The target was Stage 0 sporulation protein A homolog, from Bacillota.

Target sequence: MVKVLIADDQELIRESLKIILDSKPDIEVTDAVSDGLEVIRSVREKRPDIILLDIRMPRLDGVSCTKIIKEGYPDIKIIILTTFDDDEYVFNALKYGASGYLLKGISMDSLVEAINTVYQGQAMINPDIASKVSNFSQNWL

Starting binder sequence: PTYVEQLVALTNRYVALKQAGESTPGERAADEREMRRLIRLVMRDPAAVRRLPRAVMGMSLDAFVVLVKQFLTVREEDAQ

Predicted starting complex, target first:
């Protein structure tokens, strides 16, 4: 049973993800929250195995959430769900320890596969995202 | 193609055109009305309802969110 916390500020996205994940017998949605401070509270109340985490949330954004959660709960795996317009956030989320970085254009089958893959200890990063991270890192050197 | 196949294909196309900036608000409104018509046909057909869960698993999250919105809109309209 994989315990998943959903964090996204759009109610329709939270509802849609719950519909899909509730249809999977090996996945339990522990909570669905709308902002980054609620992520921190929810983790303390019922620790998930995986957080599906939007970048753009009020009060505390997903990059800051990733840093705080990975510092306090290093075993929790974080999968970022975002649009392609978040390149600088991509780099920082991965730097702070996100295990997956996926675009919202991903199919529901691939999202479920990513949850299972990350739960087993592997990373899931879109090839386009990986290319952007490599180029960004070279500019630092 | 089945009503479910038509609904998924229309929804996928709607999202693709909107993301590319290749549709007008009027075209999107017309497509949304057609999605809701197809939703009602699906809901009246038990075989179609049984096919729907598998069919949606291939959709993008963006497209599935649009589909859910249209289902909720139909439910609200039919409650009036």
């Amino acid at each position: 049973m994989v315990k998943v916390l959903i964090a996204d500020d759009q109610e329709l996205i939270r509802e849609s993800l719950k519909i899909i994940l509730d249809s999977k017998p090996d996945i339990e949605v522990t909570d669905a929250v709308s902002d980054g401070l609620e992520v921190i509270r929810s983790v303390r109340e019922k620790r998930p195995d995986i957080i599906l985490l939007d970048i753009r949330m009020p009060r505390l954004d997903g990059v800051s959430c990733t840093k705080i959660i990975k510092e306090g709960y290093p075993d929790i795996k974080i999968i970022i769900l975002t649009t392609f317009d978040d390149d600088e956030y991509v780099f920082n989320a991965l730097k702070y320890g996100a295990s997956g970085y996926l675009l919202k254009g991903i199919s529901m089958d691939s999202l479920v596969e990513a949850i299972n893959t990350v739960y087993q200890g592997q990373a899931m990063i879109n090839p386009d995202i990986a290319s952007k991270v490599s180029n960004f890192s070279q500019n630092w050197l | 193609p089945t009503y479910v196949e038509q609904l998924v294909a229309l929804t996928n196309r709607y999202v693709a055109l909107k993301q590319a900036g290749e549709s007008t608000p009027g075209e999107r409104a017309a497509d949304e009305r057609e999605m809701r018509r197809l939703i009602r046909l699906v809901m009246r057909d038990p075989a179609a309802v049984r096919r729907l869960p598998r069919a949606v698993m291939g959709m993008s999250l963006d497209a599935f969110v649009v589909l859910v919105k249209q289902f909720l809109t139909v439910r609200e309209e039919d409650a009036q």

All structures and binding effects below were computed, and would need experiments to confirm them.

## Mutant 1: Leu72Ile

Leu72, in the binder's fourth helix, only grazed target Leu12 and Glu15. In this binder, Leu72Ile reduced predicted binding, so the starting design remained the reference, the best design so far. The mutant could not be placed reliably on the target, leaving the cause unclear.

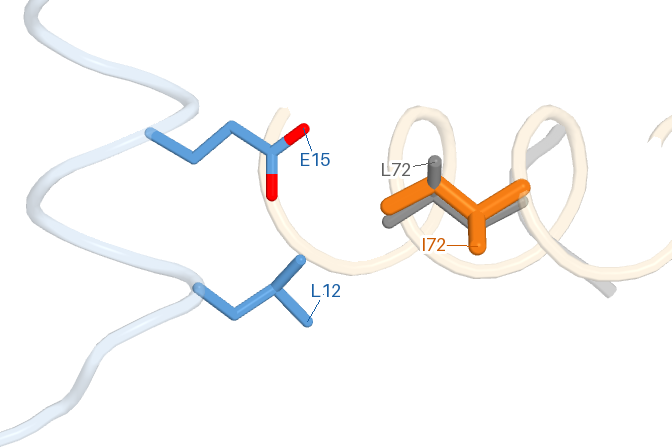
Leu72Ile beside target Leu12 and Glu15, with the old side chain gray, the new one orange and target residues blue. In every panel, a dashed line is a polar contact in that particular model; the text follows the consensus of the predictions, so the two can differ.

## Mutant 2: Ser60Tyr

Ser60, in the binder's loop before helix 4, rested against target Gly105. Relative to the reference, Ser60Tyr greatly weakened the modelled association and was discarded. No dependable binding geometry emerged; perhaps a ring could not fit so close to the target's backbone.

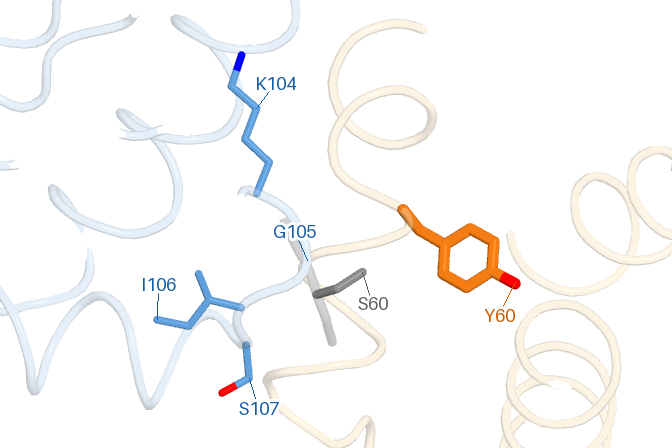
Ser60Tyr laid onto the reference's pose, beside target Lys104, Gly105, Ile106 and Ser107.

## Mutant 3: Val65Pro

Binder Val65, in helix 4, touched target Leu12 and Ile13. When Val65Pro was tried, computed binding dropped, and valine stayed. The mutant's placement was uncertain, but proline, which lacks a backbone amide hydrogen, probably disturbed the helix.

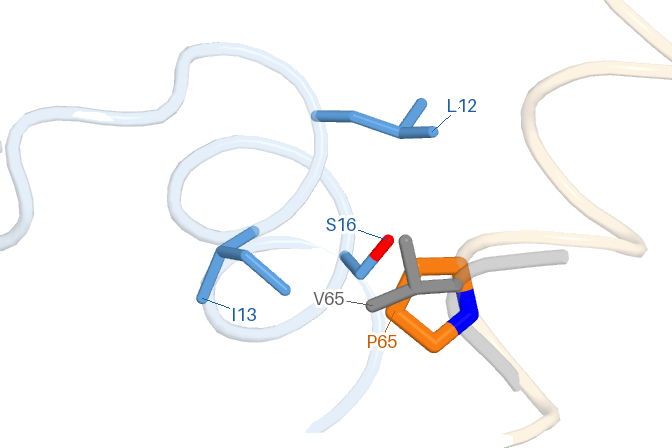
Val65Pro with target Leu12, Ile13 and Ser16.

## Mutant 4: Val68Thr

One turn along the binder helix, Val68 lay against target Leu12 and Ile19. The predicted verdict on Val68Thr was essentially unchanged binding, and the reference stood. Threonine kept Leu12, lost Ile19 and hydrogen-bonded to target Ser16, suggesting an even trade of nonpolar contact for polar.

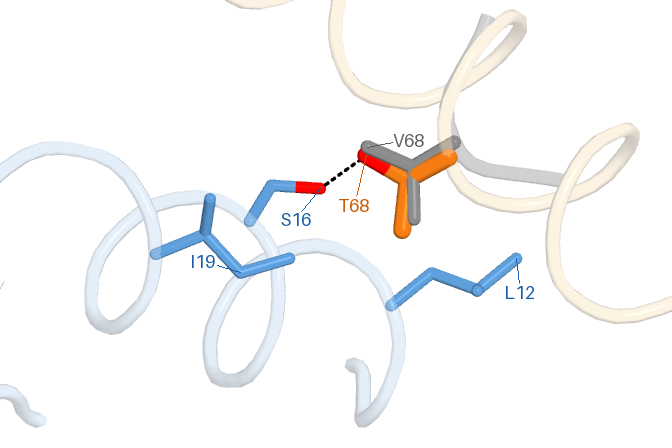
Val68Thr among target Leu12, Ser16 and Ile19.

## Mutant 5: Val65Phe

Val65Phe enlarged the binder side chain facing target Leu12 and Ile13. In this binder, the mutation lowered predicted binding and was not kept. No trustworthy complex was obtained, though the ring may have been too bulky for a space that suited valine.

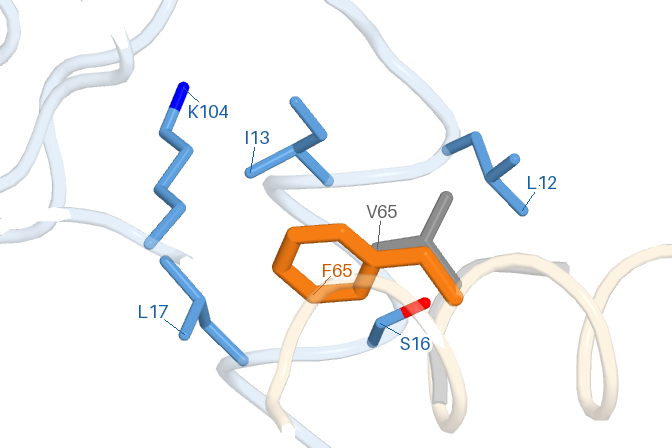
Val65Phe with target Leu12, Ile13, Ser16, Leu17 and Lys104.

## Mutant 6: Phe64Met

Binder Phe64, in helix 4, covered Ser16, Ile19 and Ile20 on a target helix. Compared with the reference, Phe64Met weakened the computed association and was set aside. Its bound arrangement was unresolved; flexible methionine plausibly substituted poorly for a flat, rigid ring.

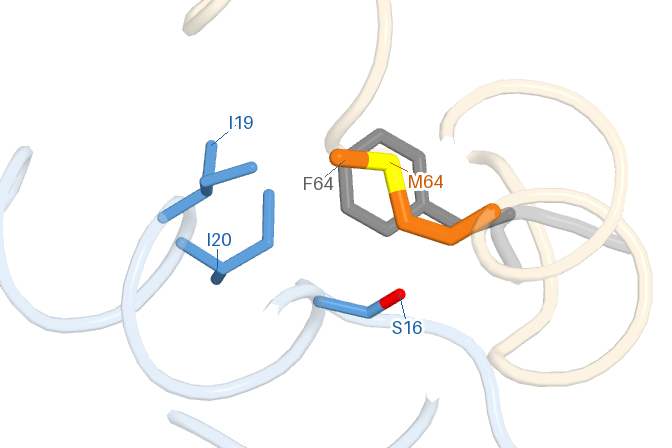
Phe64Met facing target Ser16, Ile19 and Ile20.

## Mutant 7: Asp62Glu

Binder Asp62, early in helix 4, leaned on target Lys104 and shared a backbone hydrogen bond with it. With Asp62Glu, modelled binding held about steady, so the reference was retained. Both contacts persisted, and lengthening the side chain while keeping its charge apparently mattered little.

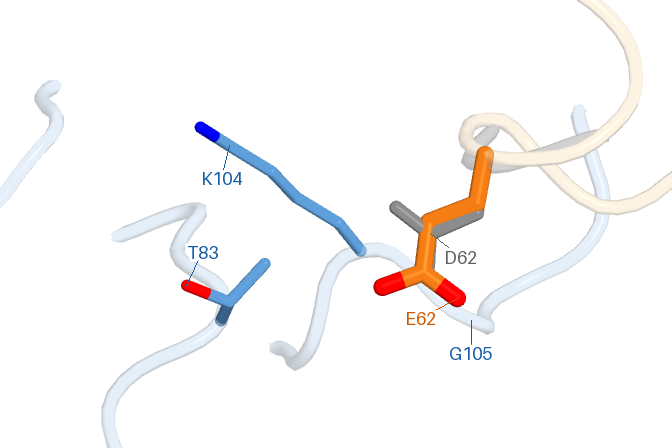
Asp62Glu near target Thr83, Lys104 and Gly105.

## Mutant 8: Asp62Asn

Asp62Asn replaced the same binder acid, beside target Lys104, with a neutral amide of similar size. The verdict was greatly improved predicted binding, and this mutant became the reference.

The packing and backbone bond with Lys104 were unchanged, so contacts did not explain the gain. Since glutamate had made little difference, losing the negative charge may have mattered, despite the nearby lysine. A neutral group generally costs less to withdraw from water.

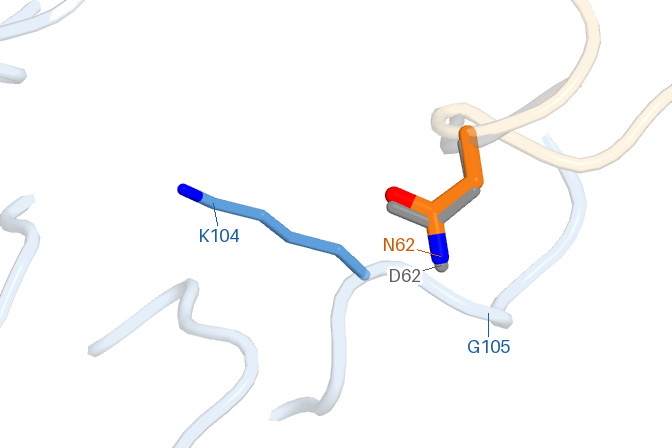
Asp62Asn beside target Lys104 and Gly105.

## Mutant 9: Gly58Tyr

Gly58 ended the binder's third helix, just brushing target Ser107 and Asp109. In this binder, Gly58Tyr sharply reduced predicted binding, and glycine was kept. Tyrosine did lie against Asp109, but it may have strained a turn that relied on glycine's backbone freedom.

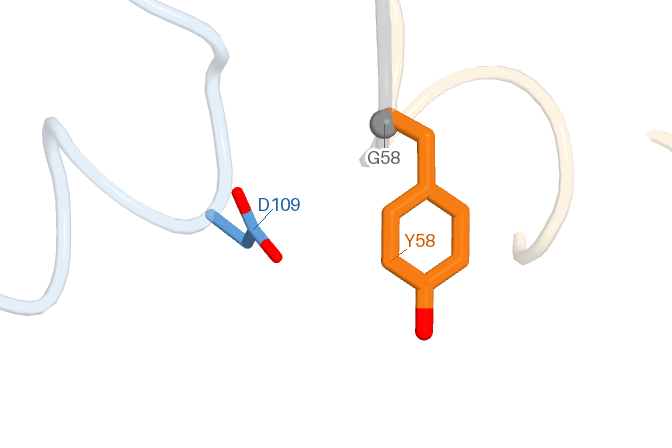
Gly58Tyr next to target Asp109.

## Mutant 10: Lys69Glu

Binder Lys69, in helix 4, touched target Leu12. Relative to the reference, Lys69Glu scarcely altered the modelled association and was not adopted. Glutamate also reached Leu12, suggesting that the contact used the side chain's carbon stem, whatever its charge.

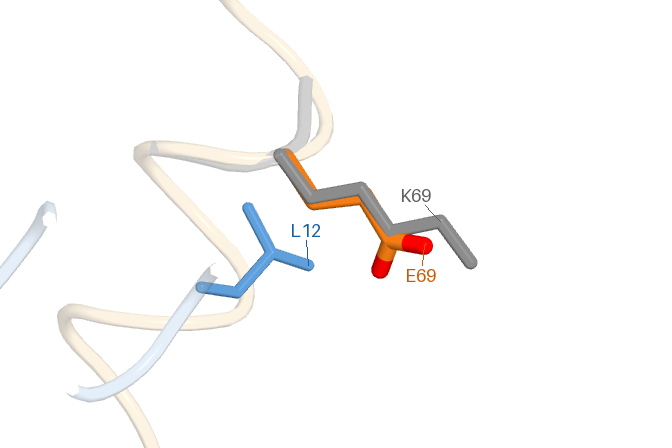
Lys69Glu beside target Leu12.

## Mutant 11: Lys69Tyr

Lys69Tyr put a ring where the binder's lysine met target Leu12. When it was tried, computed binding fell, and lysine stayed. Tyrosine still touched Leu12, so the contacts offered no explanation; the site possibly preferred slender, flexible side chains.

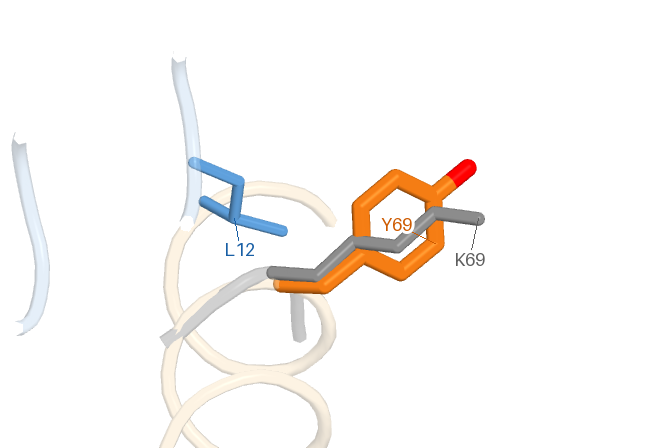
Lys69Tyr with target Leu12.

## Mutant 12: Phe64Tyr

Phe64Tyr added a hydroxyl to the binder ring lying over target Ser16, Ile19 and Ile20. The computed verdict was severely reduced binding, leaving the reference in place. Tyrosine retained Ser16 and Ile20 but exchanged Ile19 for target Met108. Its hydroxyl was probably unwelcome in these nonpolar surroundings. Together with Phe64Met, this suggested that both shape and hydrophobicity counted.

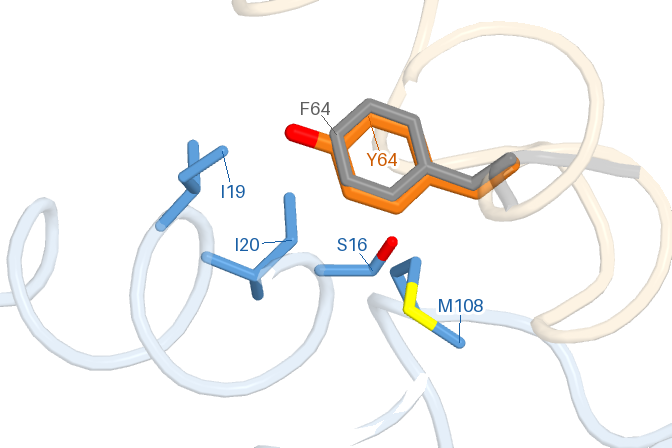
Phe64Tyr among target Ser16, Ile19, Ile20 and Met108.

## Mutant 13: Leu72Arg

Binder Leu72 made only glancing contact with target Leu12 and Glu15. In this binder, Leu72Arg boosted predicted binding and was carried into the reference alongside Asp62Asn. Arginine formed salt bridges with target Glu11 and Glu15 while resting on Leu12. Its long stem and positive tip likely suited this patch, where acids flanked a nonpolar residue.

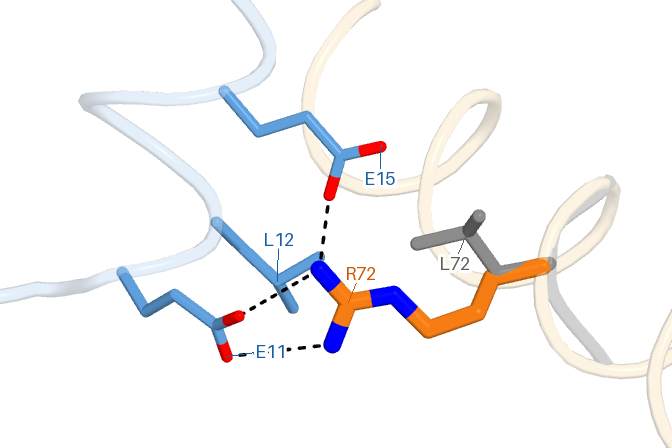
Leu72Arg facing target Glu11, Leu12 and Glu15.

## Mutant 14: Thr73Leu

Binder Thr73, in helix 4, had no lasting contact with the target. Against the reference, Thr73Leu left the modelled association much the same and was not retained. Leucine found no steady partner either, which probably explained the indifference.

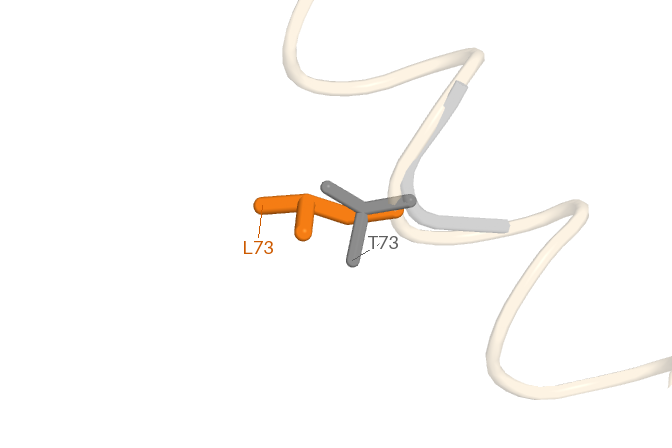
Thr73Leu, with no target residue near enough to draw.

## Mutant 15: Arg72Lys

Binder Arg72 paired with target Glu11 and Glu15 and touched Leu12. When Arg72Lys was tried, computed binding stayed roughly level, and arginine remained. Lysine kept only the Glu15 salt bridge, hinting that a positive charge near that acid supplied most of the benefit.

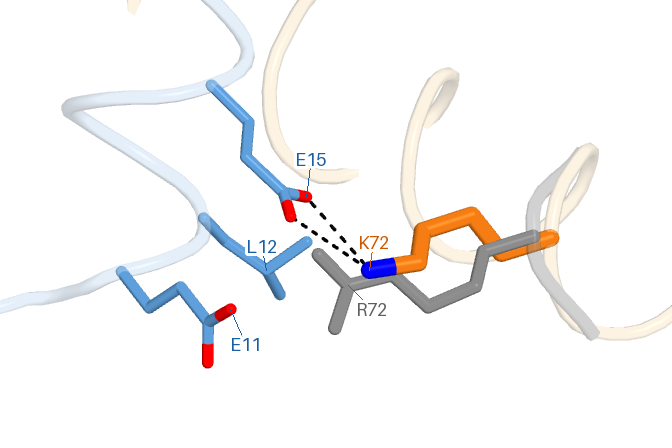
Arg72Lys with target Glu11, Leu12 and Glu15.

## Mutant 16: Pro53Lys

Binder Pro53, in helix 3, made no consistent target contact. The verdict on Pro53Lys was improved predicted binding, and it joined the reference. Lysine also lacked a steady partner, and binder Val65 lost its contact with target Leu12, so the contacts did not account for the gain. Replacing proline may have steadied the helix.

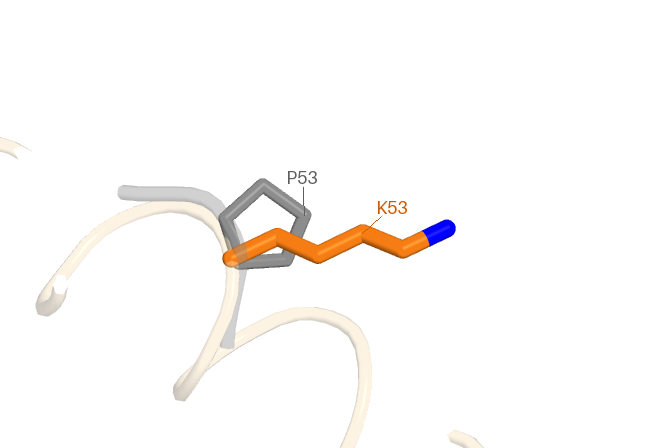
Pro53Lys, too far from the target for any of its residues to be drawn.

## Mutant 17: Met57Thr

Binder Met57, in helix 3, nestled against target Ile20, Lys24, Met108 and Asp109, with backbone hydrogen bonds to Met108 and Asp109. Relative to the reference, Met57Thr greatly weakened the predicted association and was rejected.

Threonine preserved the backbone bonds and added a hydrogen bond to Asp109, while binder Val65 regained target Leu12. Methionine's packing disappeared, however, and the loss of its long nonpolar reach probably outweighed those additions.

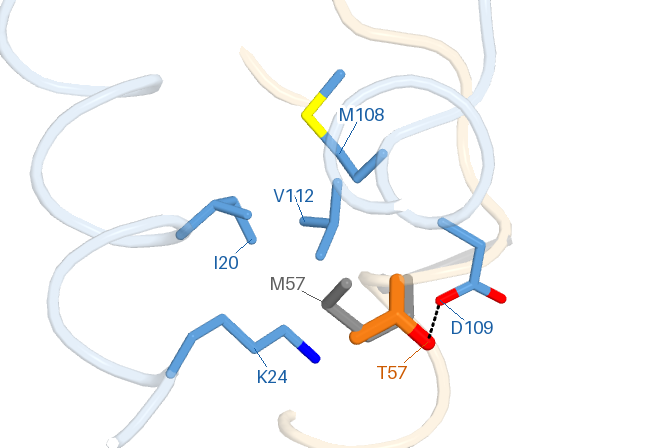
Met57Thr among target Ile20, Lys24, Met108, Asp109 and Val112.

## What the predictions favored

The best design carried Pro53Lys + Asp62Asn + Leu72Arg. Its interface was modelled with confidence, and its predicted binding was far better than the starting design's.

Final binder sequence: PTYVEQLVALTNRYVALKQAGESTPGERAADEREMRRLIRLVMRDPAAVRRLKRAVMGMSLNAFVVLVKQFRTVREEDAQ

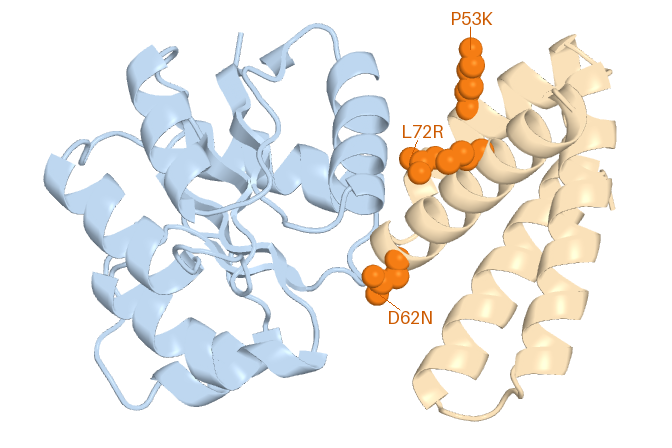
The final complex, with the target pale blue, the binder pale orange and side chains differing from the start as orange spheres.

The predictions favored a binder whose backbone, at Met57, Met59, Leu61 and Asn62, hydrogen-bonded to the target stretch from Lys104 to Asp109. Small residues suited binder positions 58 and 60, where tyrosine was very costly, and neutral asparagine was preferred to an acid at 62.

Nonpolar packing appeared to rest on the binder's long Met57 and unsubstituted Phe64 ring; threonine at 57 and methionine or tyrosine at 64 were disfavored. Binder Leu61, never varied, lay against target Leu17, Leu81, Lys104 and Met108. Position 65 preferred compact valine to proline or phenylalanine.

Toward the edge, the predictions favored arginine or lysine at binder position 72, facing target Glu15, and lysine over proline at 53, outside the contact surface. They tolerated threonine at 68, glutamate at 69 and leucine at 73, but argued against tyrosine at 69.